Engineer: The target is a desulfoferrodoxin family protein from Bacillota: MPTKAADEEKLDVSQIENDWFITSDHPMTKEHYISFIAFATGEQVLVIKQYPEWALQTRIPKRKHGMLLWYCTKHGLFYQLI

The starting nanobody, numbered sequentially like the target, is: QVQLVESGGGLVQAGGSLRLSCAASGSFRIIYIMGWYRQAPGKQREVVATSFISGRTKYADSVKGRFTISRDNDKNTVDLQMNNLKPEDTADYYCRAAARLPSGRSLYYWGQGTQVTVSS

Co-folded model of the target and the binder:
């Protein structure tokens, strides 16, 4: 069961052109990192791998509504509505 | 390559104020996170404040209401206004940035630090 992210745990979401630009200050070390970000809409789920030792960042196509999910290797699966 | 240079540290009396500044330079496409961390002697480095490209900011609970982070995207600088300083704010303060390089890689960069000492 994914955990609903508290405000301080949420990924940062901004719009660039027709995309959501996703960033975070979450740790990205080999021992503690976010291993993927997923964007689920009513029709599709897009999953993008993230890599340790790299800063967390990705662009996803903008949709009116959706669920952003991510997996923290230490704390499990989280979600937020966007 | 991204270089971060902090300034503004020093000795201040409790209740006083300081403004830290960090300037980013070098080769990068975009800096999408800039923030401040601190490390007191014998303690782990902790986040103080973060400024995201969206304009969102985050603060450690211990500094909320006293510290204000601000960012100038044109100059690629981030400042930390520290008001009502307390002895427990004494630490080395580090600027950190997350940047996308011309190569396409996204990496974190750290400054060398600036010391803040708050005397009682």
């Amino acid at each position: 069961m994914p955990t609903k992210a508290a405000d301080e745990e949420k990924l940062d979401v901004s719009q660039i052109e027709n995309d959501w630009f996703i960033t975070s200050d979450h740790p990205m070390t080999k021992e503690h990192y976010i291993s993927f970000i997923a964007f689920a809409t009513g029709e599709q789920v897009l999953v993008i791998k993230q890599y340790p030792e790299w800063a967390l960042q990705t662009r996803i196509p903008k949709r009116k509504h959706g669920m952003l999910l991510w997996y923290c290797t230490k704390h499990g699966l989280f979600y937020q509505l966007i | 390559q991204v270089q971060l240079v902090e300034s503004g540290g020093g000795l201040v009396q409790a209740g006083g104020s300081l403004r830290l500044s960090c300037a980013a330079s070098g080769s990068f496409r975009i800096i999408y996170i800039m923030g401040w961390y601190r490390q007191a002697p014998g303690k782990q480095r902790e986040v103080v404040a973060t400024s995201f490209i969206s304009g969102r900011t985050k603060y450690a609970d211990s500094v909320k209401g006293r510290f204000t982070i601000s960012r100038d995207n044109d100059k690629n600088t981030v400042d930390l206004q520290m008001n009502n300083l307390k002895p427990e704010d004494t630490a080395d303060y580090y600027c950190r940035a997350a940047a996308r390089l011309p190569s396409g890689r996204s990496l974190y960069y750290w400054g060398q630090g600036t010391q803040v000492t708050v005397s009682s």

Analyst: All structures here, and all verdicts on whether binding rises, falls or holds, are computed rather than measured.

Engineer: Binder R29, in CDR1, has no steady target contact. Rate R29->L: helps, hurts, or neutral?

Analyst: It is predicted to hurt, leaving no reliable pose. The contacts don't explain why.

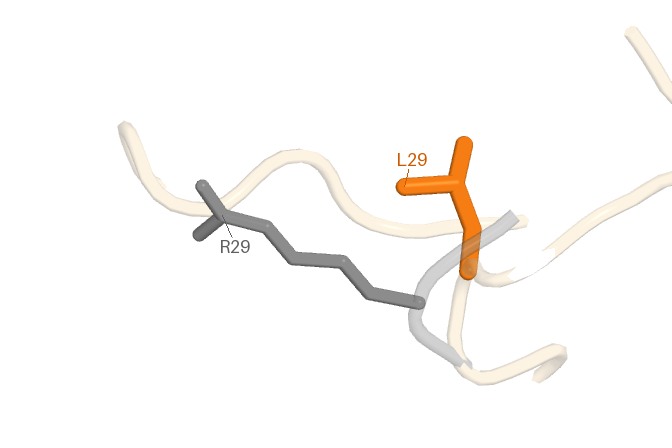
R29->L, with no target residue near enough to draw; close-ups show old side chains gray, new ones orange and target residues blue. The close-ups each come from a single predicted structure, whose polar contacts are dashed; the description keeps to bonds found in a majority of the models.

Engineer: In CDR2, S54 hydrogen-bonds to target D12. Does S54->P weaken or strengthen binding?

Analyst: It weakens predicted binding, and the placement becomes uncertain. Proline cannot donate that bond and may strain the loop.

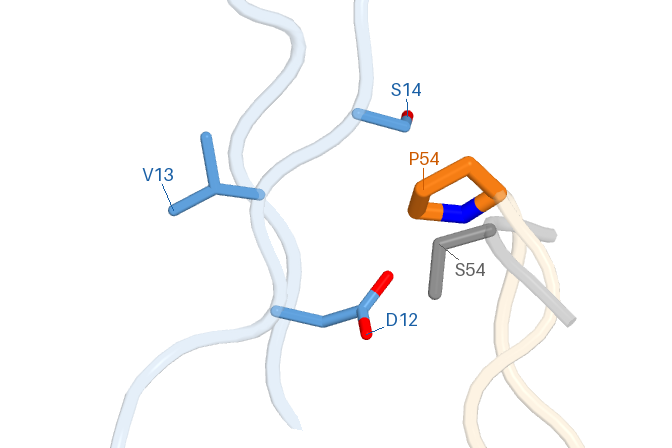
S54->P beside target D12, V13 and S14.

Engineer: Y32 lies against target F21, T23 and Q57, S54 bonds to target D12, and CDR3's R105 rests on target W54. Is binding preserved, improved, or reduced following Y32->E + S54->G + R105->S?

Analyst: Reduced, in the prediction, with no dependable pose. Each swap removes a contacting group, so none can be singled out.

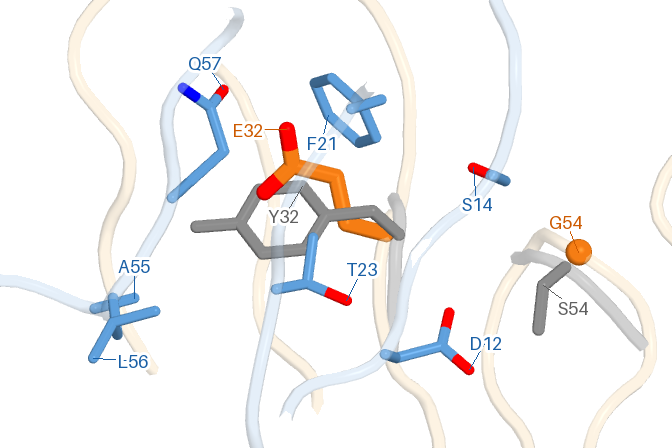
Y32->E and S54->G near target D12, F21, T23 and Q57.

Engineer: I33 contacts target T23 and S24, R56 hydrogen-bonds to the backbone of target D7 and K10, and G104 has no steady partner. Should I prioritize I33->V + R56->F + G104->A?

Analyst: No, predicted binding falls and the docking is unclear. Phenylalanine cannot make arginine's bonds, though the other swaps may also contribute.

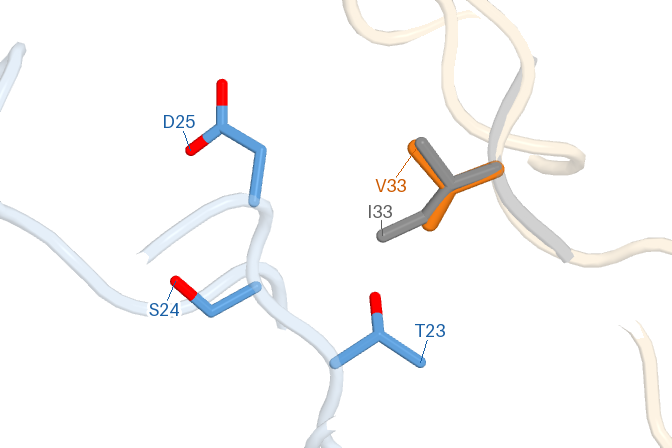
I33->V beside target T23, S24 and D25.

Engineer: K58 forms a salt bridge with target D25 and bonds to target E8's backbone. Consider K58->R. Does it raise, lower, or preserve binding?

Analyst: It lowers modelled binding, and no trustworthy pose emerges. The charge stays, so perhaps arginine's broad tip fits less well than lysine's compact amine.

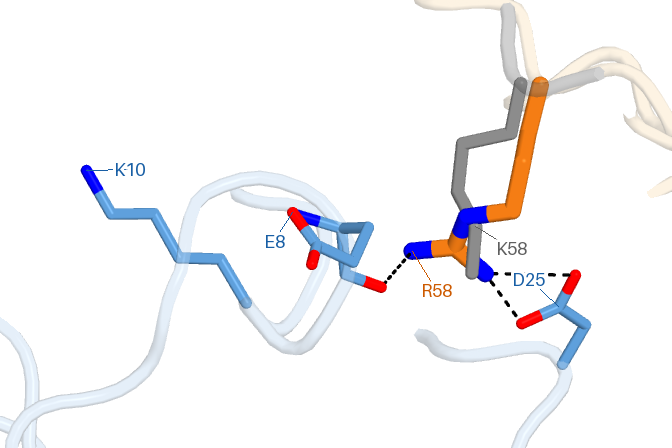
K58->R with target E8, K10 and D25.

Engineer: F52, in CDR2, sits against target D12, S24 and D25. How would you rate F52->N?

Analyst: It is expected to hurt, with the binder's position unresolved. Even among polar neighbors, the ring probably fills space that asparagine cannot.

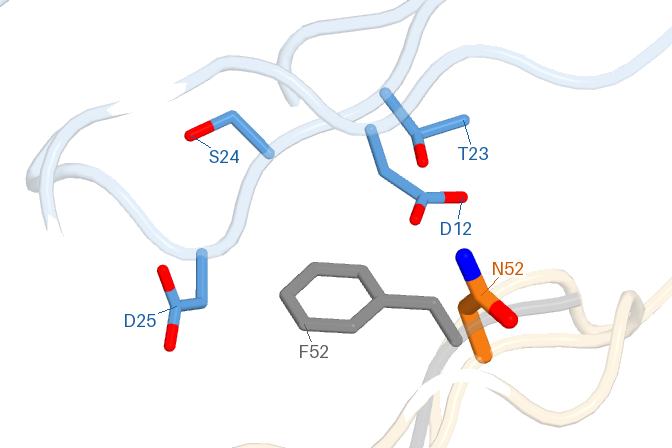
F52->N among target D12, S24 and D25.

Engineer: S106, in CDR3, makes a backbone-to-backbone hydrogen bond with target A55. Does S106->Y weaken or strengthen binding?

Analyst: The prediction is weaker binding, without a settled pose. A bulky ring may keep the backbones apart.

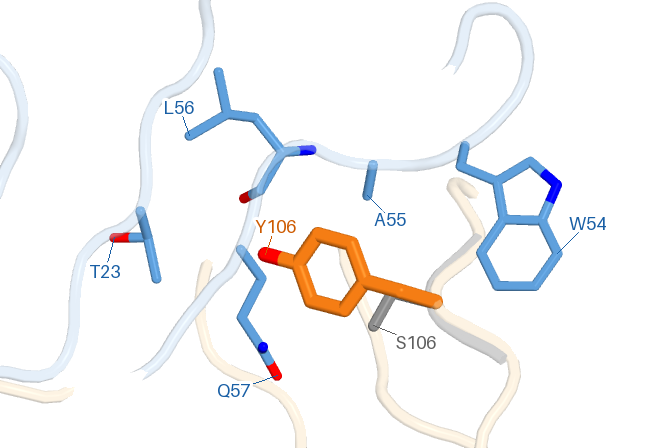
S106->Y near target W54, A55 and Q57.

Engineer: I53 leans on target F21, S106 pairs with target A55, and L107 grazes target E53 and A55. How does binding fare following I53->F + S106->T + L107->I?

Analyst: Computed binding is reduced, and the arrangement is uncertain. Extra bulk or branching near the backbone could interfere, but the effects can't be separated.

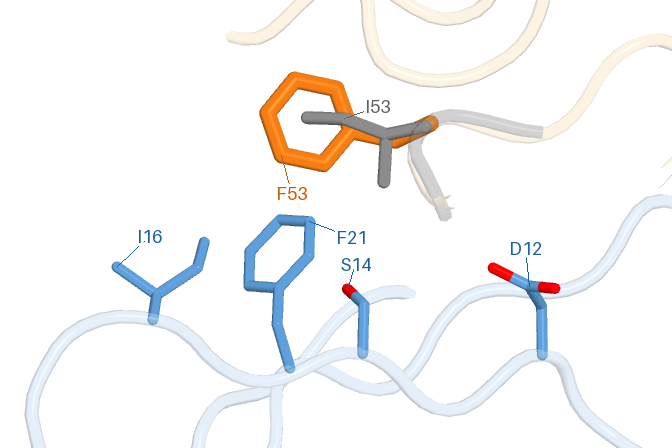
I53->F near target S14, I16 and F21.

Engineer: R100, in CDR3, hydrogen-bonds to target Q57. Should I prioritize R100->T?

Analyst: Yes, predicted binding rises, and this becomes the current lead. T100 only brushes Q57. Binder R56 gains a salt bridge with target D12, while I33 loses target T23. A shorter side chain may let the binder settle more comfortably.

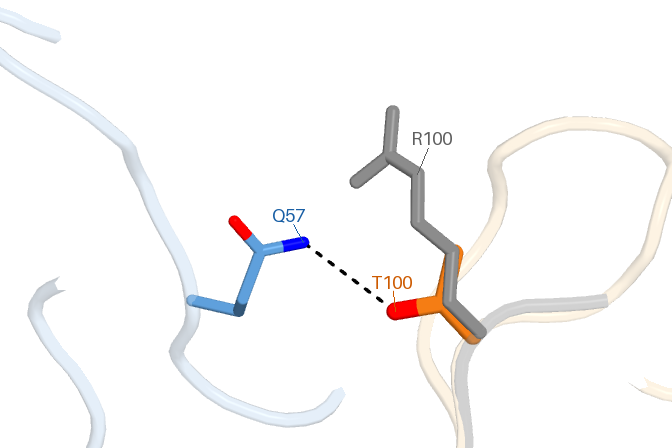
R100->T beside target Q57.

Engineer: I33, in CDR1, now touches target S24 and D25. Consider I33->L. What happens to binding?

Analyst: Predicted binding is roughly preserved, so the current lead stays. Leucine keeps D25 but loses S24, suggesting some tolerance for a similar aliphatic shape.

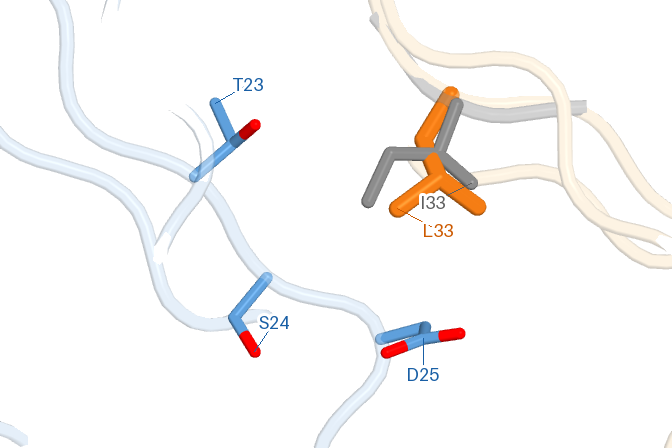
I33->L with target T23, S24 and D25.

Engineer: Besides its backbone bond, S106 now nestles against target A55 and hydrogen-bonds to target Q57. Does S106->I help, hurt, or make no difference?

Analyst: It hurts badly in the prediction, leaving no credible pose. Isoleucine lacks the hydroxyl and, like tyrosine, is probably too large here.

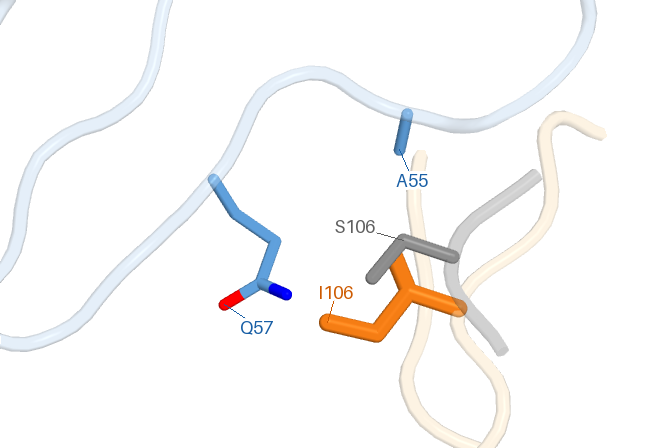
S106->I beside target A55 and Q57.

Engineer: T50, in CDR2, touches and hydrogen-bonds to target D25. Does T50->R weaken or strengthen binding?

Analyst: It greatly weakens modelled binding, and the binder can't be placed reliably. Opposite charges look attractive, but arginine may crowd a site where binder K58 already pairs with D25.

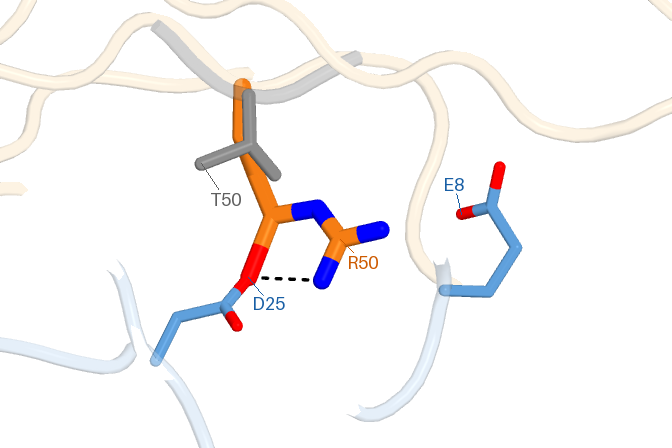
T50->R near target E8 and D25.

Engineer: S54 still bonds to target D12. Is binding preserved, improved, or reduced following S54->Q?

Analyst: Reduced, by the prediction. Glutamine instead contacts target S14 and bonds to target Q15's backbone. Binder I33 regains target T23, but F52 loses its packing on target D25, S106 its packing on target A55, and R56 its bond to target K10. Serine's short reach seems to suit D12, and the new contacts apparently don't compensate.

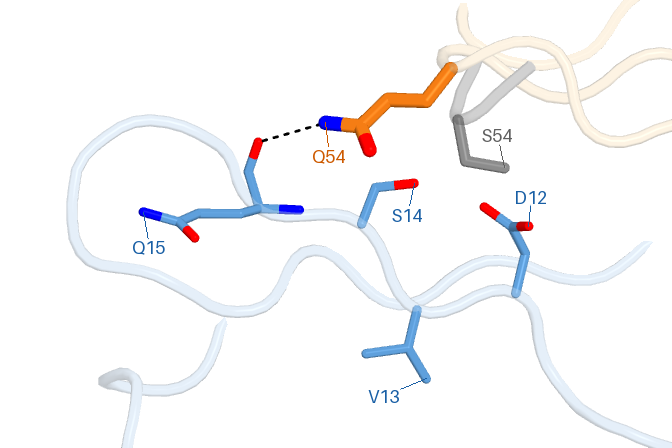
S54->Q with target D12, S14 and Q15.

Engineer: Y32 covers target F21, T23 and Q57 and bonds to target L56's backbone. R56 engages target D7, K10 and D12, and R105 lies on target W54. Should I prioritize Y32->K + R56->Y + R105->Q?

Analyst: No, expected binding falls steeply, with no convincing pose. Losing the ring at 32 or either arginine could matter, and this design can't distinguish them.

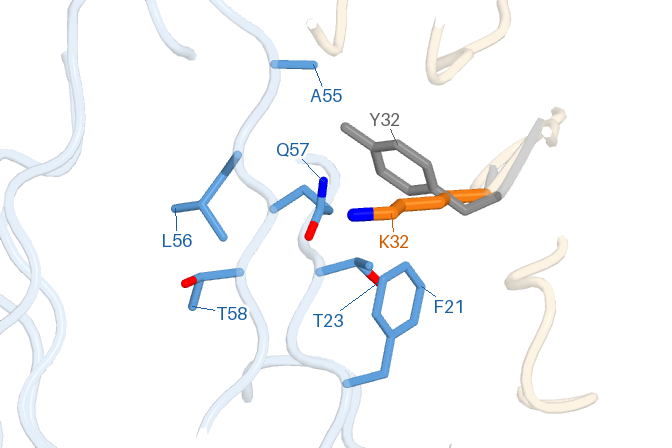
Y32->K near target F21, T23, L56 and Q57.

Engineer: Consider F52->Y, where the ring meets target D12, S24 and D25. Does it raise, lower, or preserve binding?

Analyst: It lowers predicted binding and leaves the pose in doubt. There may be no room for the hydroxyl. With asparagine also faring worse, the site seems specific to phenylalanine's shape.

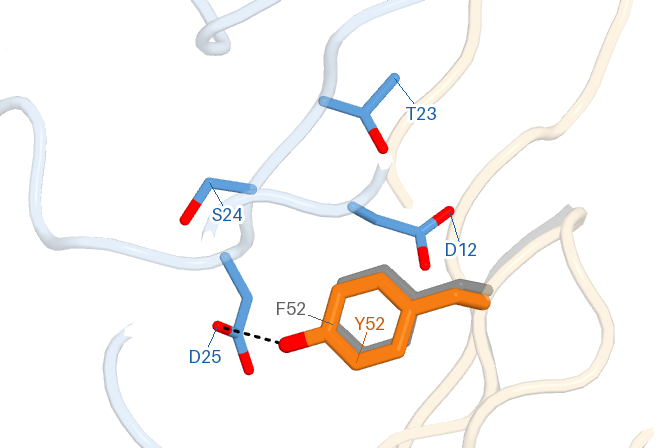
F52->Y among target D12, S24 and D25.

Engineer: Y108, in CDR3, bonds to the backbone of target S24 and H26 and rests on target M28 and A55. How do you rate Y108->F?

Analyst: It is predicted to help, and joins T100 in the current lead. The ring keeps M28 and A55, while the hydrogen bonds go, as does binder R56's salt bridge with target D12. Those bonds appear dispensable, though the contacts don't explain the gain.

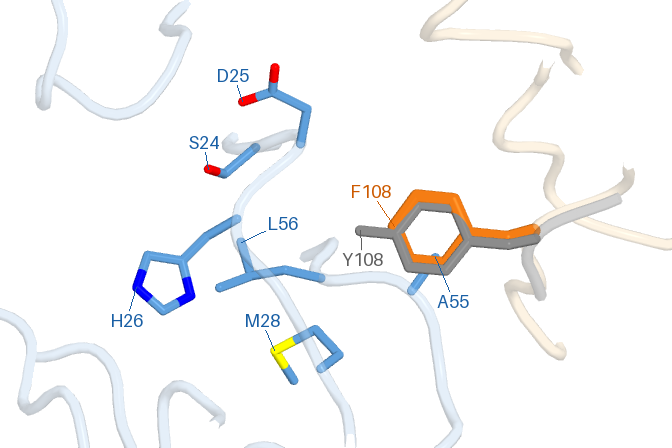
Y108->F near target S24, H26, M28 and A55.

Engineer: Y32, in CDR1, sits on target F21, T23 and Q57. Does Y32->F weaken or strengthen binding?

Analyst: It strengthens computed binding and is carried into the current lead. F32 keeps those contacts and adds target A55, and binder L107 now packs against target W54. T50's hydrogen bond to target D25 and S106's to target Q57 disappear. A nonpolar ring probably seats better in this partly hydrophobic patch.

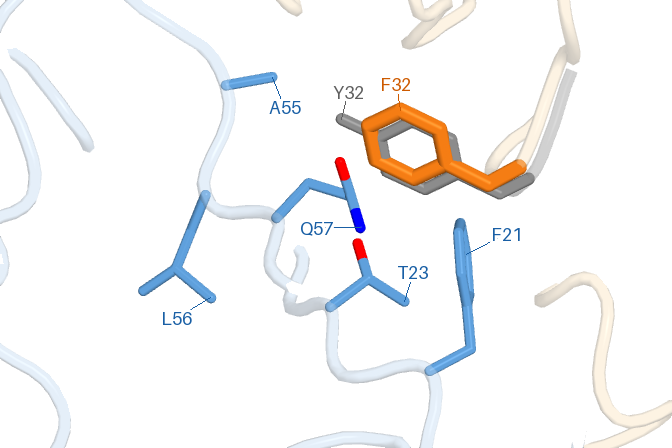
Y32->F with target F21, T23, A55 and Q57.

Engineer: I31 has no steady target contact, T100 skims target Q57, and F108 now rests only on target A55. Is binding preserved, improved, or reduced following I31->V + T100->N + F108->Y?

Analyst: Improved, in the prediction, so all three enter the current lead. Their contacts are essentially unchanged, and Y108 returns without its earlier hydrogen bonds. Binder S106 regains its bond to target Q57, which may contribute, but no single swap can take the credit.

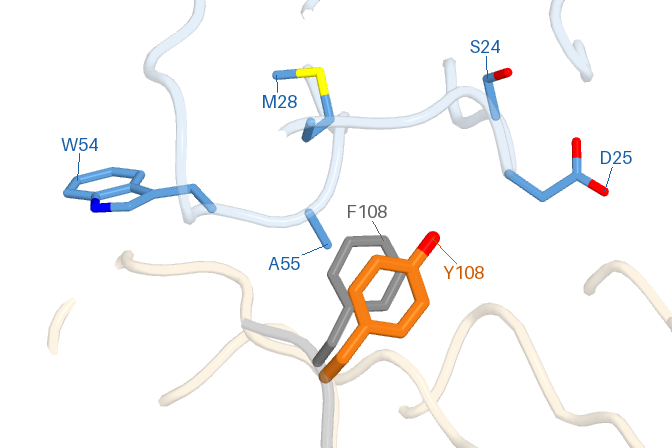
F108->Y near target S24, M28, W54 and A55.

Engineer: F52 contacts target D12, S24 and D25, while R105 and L107 both lie against target W54. Should I prioritize F52->R + R105->S + L107->Q?

Analyst: No, predicted binding drops sharply, and no reliable pose remains. The other replacements of F52 fared worse too, but disturbing the packing on W54 could also be responsible.

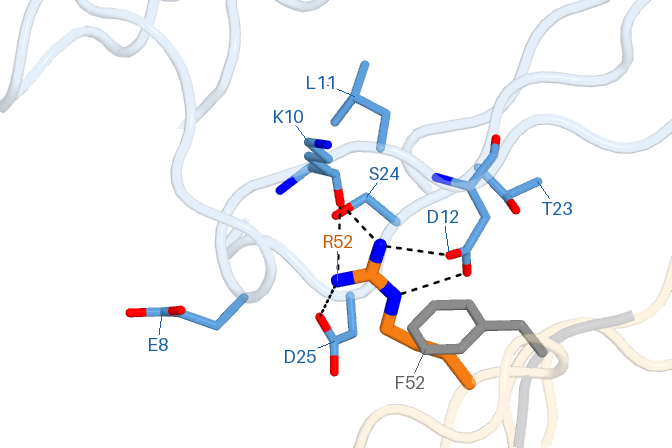
F52->R near target D12, S24 and D25.

Engineer: Which design comes out best overall?

Analyst: The current lead, which differs from the start by I31->V + Y32->F + R100->N. It has a confidently modelled interface and far better predicted binding: QVQLVESGGGLVQAGGSLRLSCAASGSFRIVFIMGWYRQAPGKQREVVATSFISGRTKYADSVKGRFTISRDNDKNTVDLQMNNLKPEDTADYYCRAAANLPSGRSLYYWGQGTQVTVSS

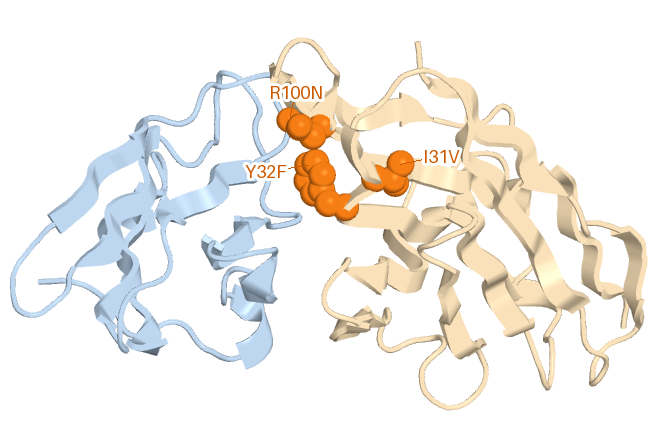
The final complex, with the target pale blue, the binder pale orange and side chains that differ from the start as orange spheres.

Engineer: What does this target want from a binder?

Analyst: The predictions favor nonpolar packing around target F21, with phenylalanine at binder position 32 and isoleucines at 30 and 53. Against the target's acidic stretch, they favor CDR2 as it began: F52's plain ring, a short S54 bonding to target D12, R56 reaching the target backbone, and K58 pairing with target D25. Nearby, binder position 33 accepts isoleucine or leucine.

In CDR3, they favor a small serine at 106 and an aromatic ring at 108, both against target A55, with a shorter polar residue than arginine at 100. Binder R105 and L107 cover target W54, though neither was changed alone.

The predictions argue against bulk at binder positions 50 and 106, replacing F52 or S54, and putting leucine at 29. They also warn against adding arginine just because the target is acidic: fit appears to matter more than charge.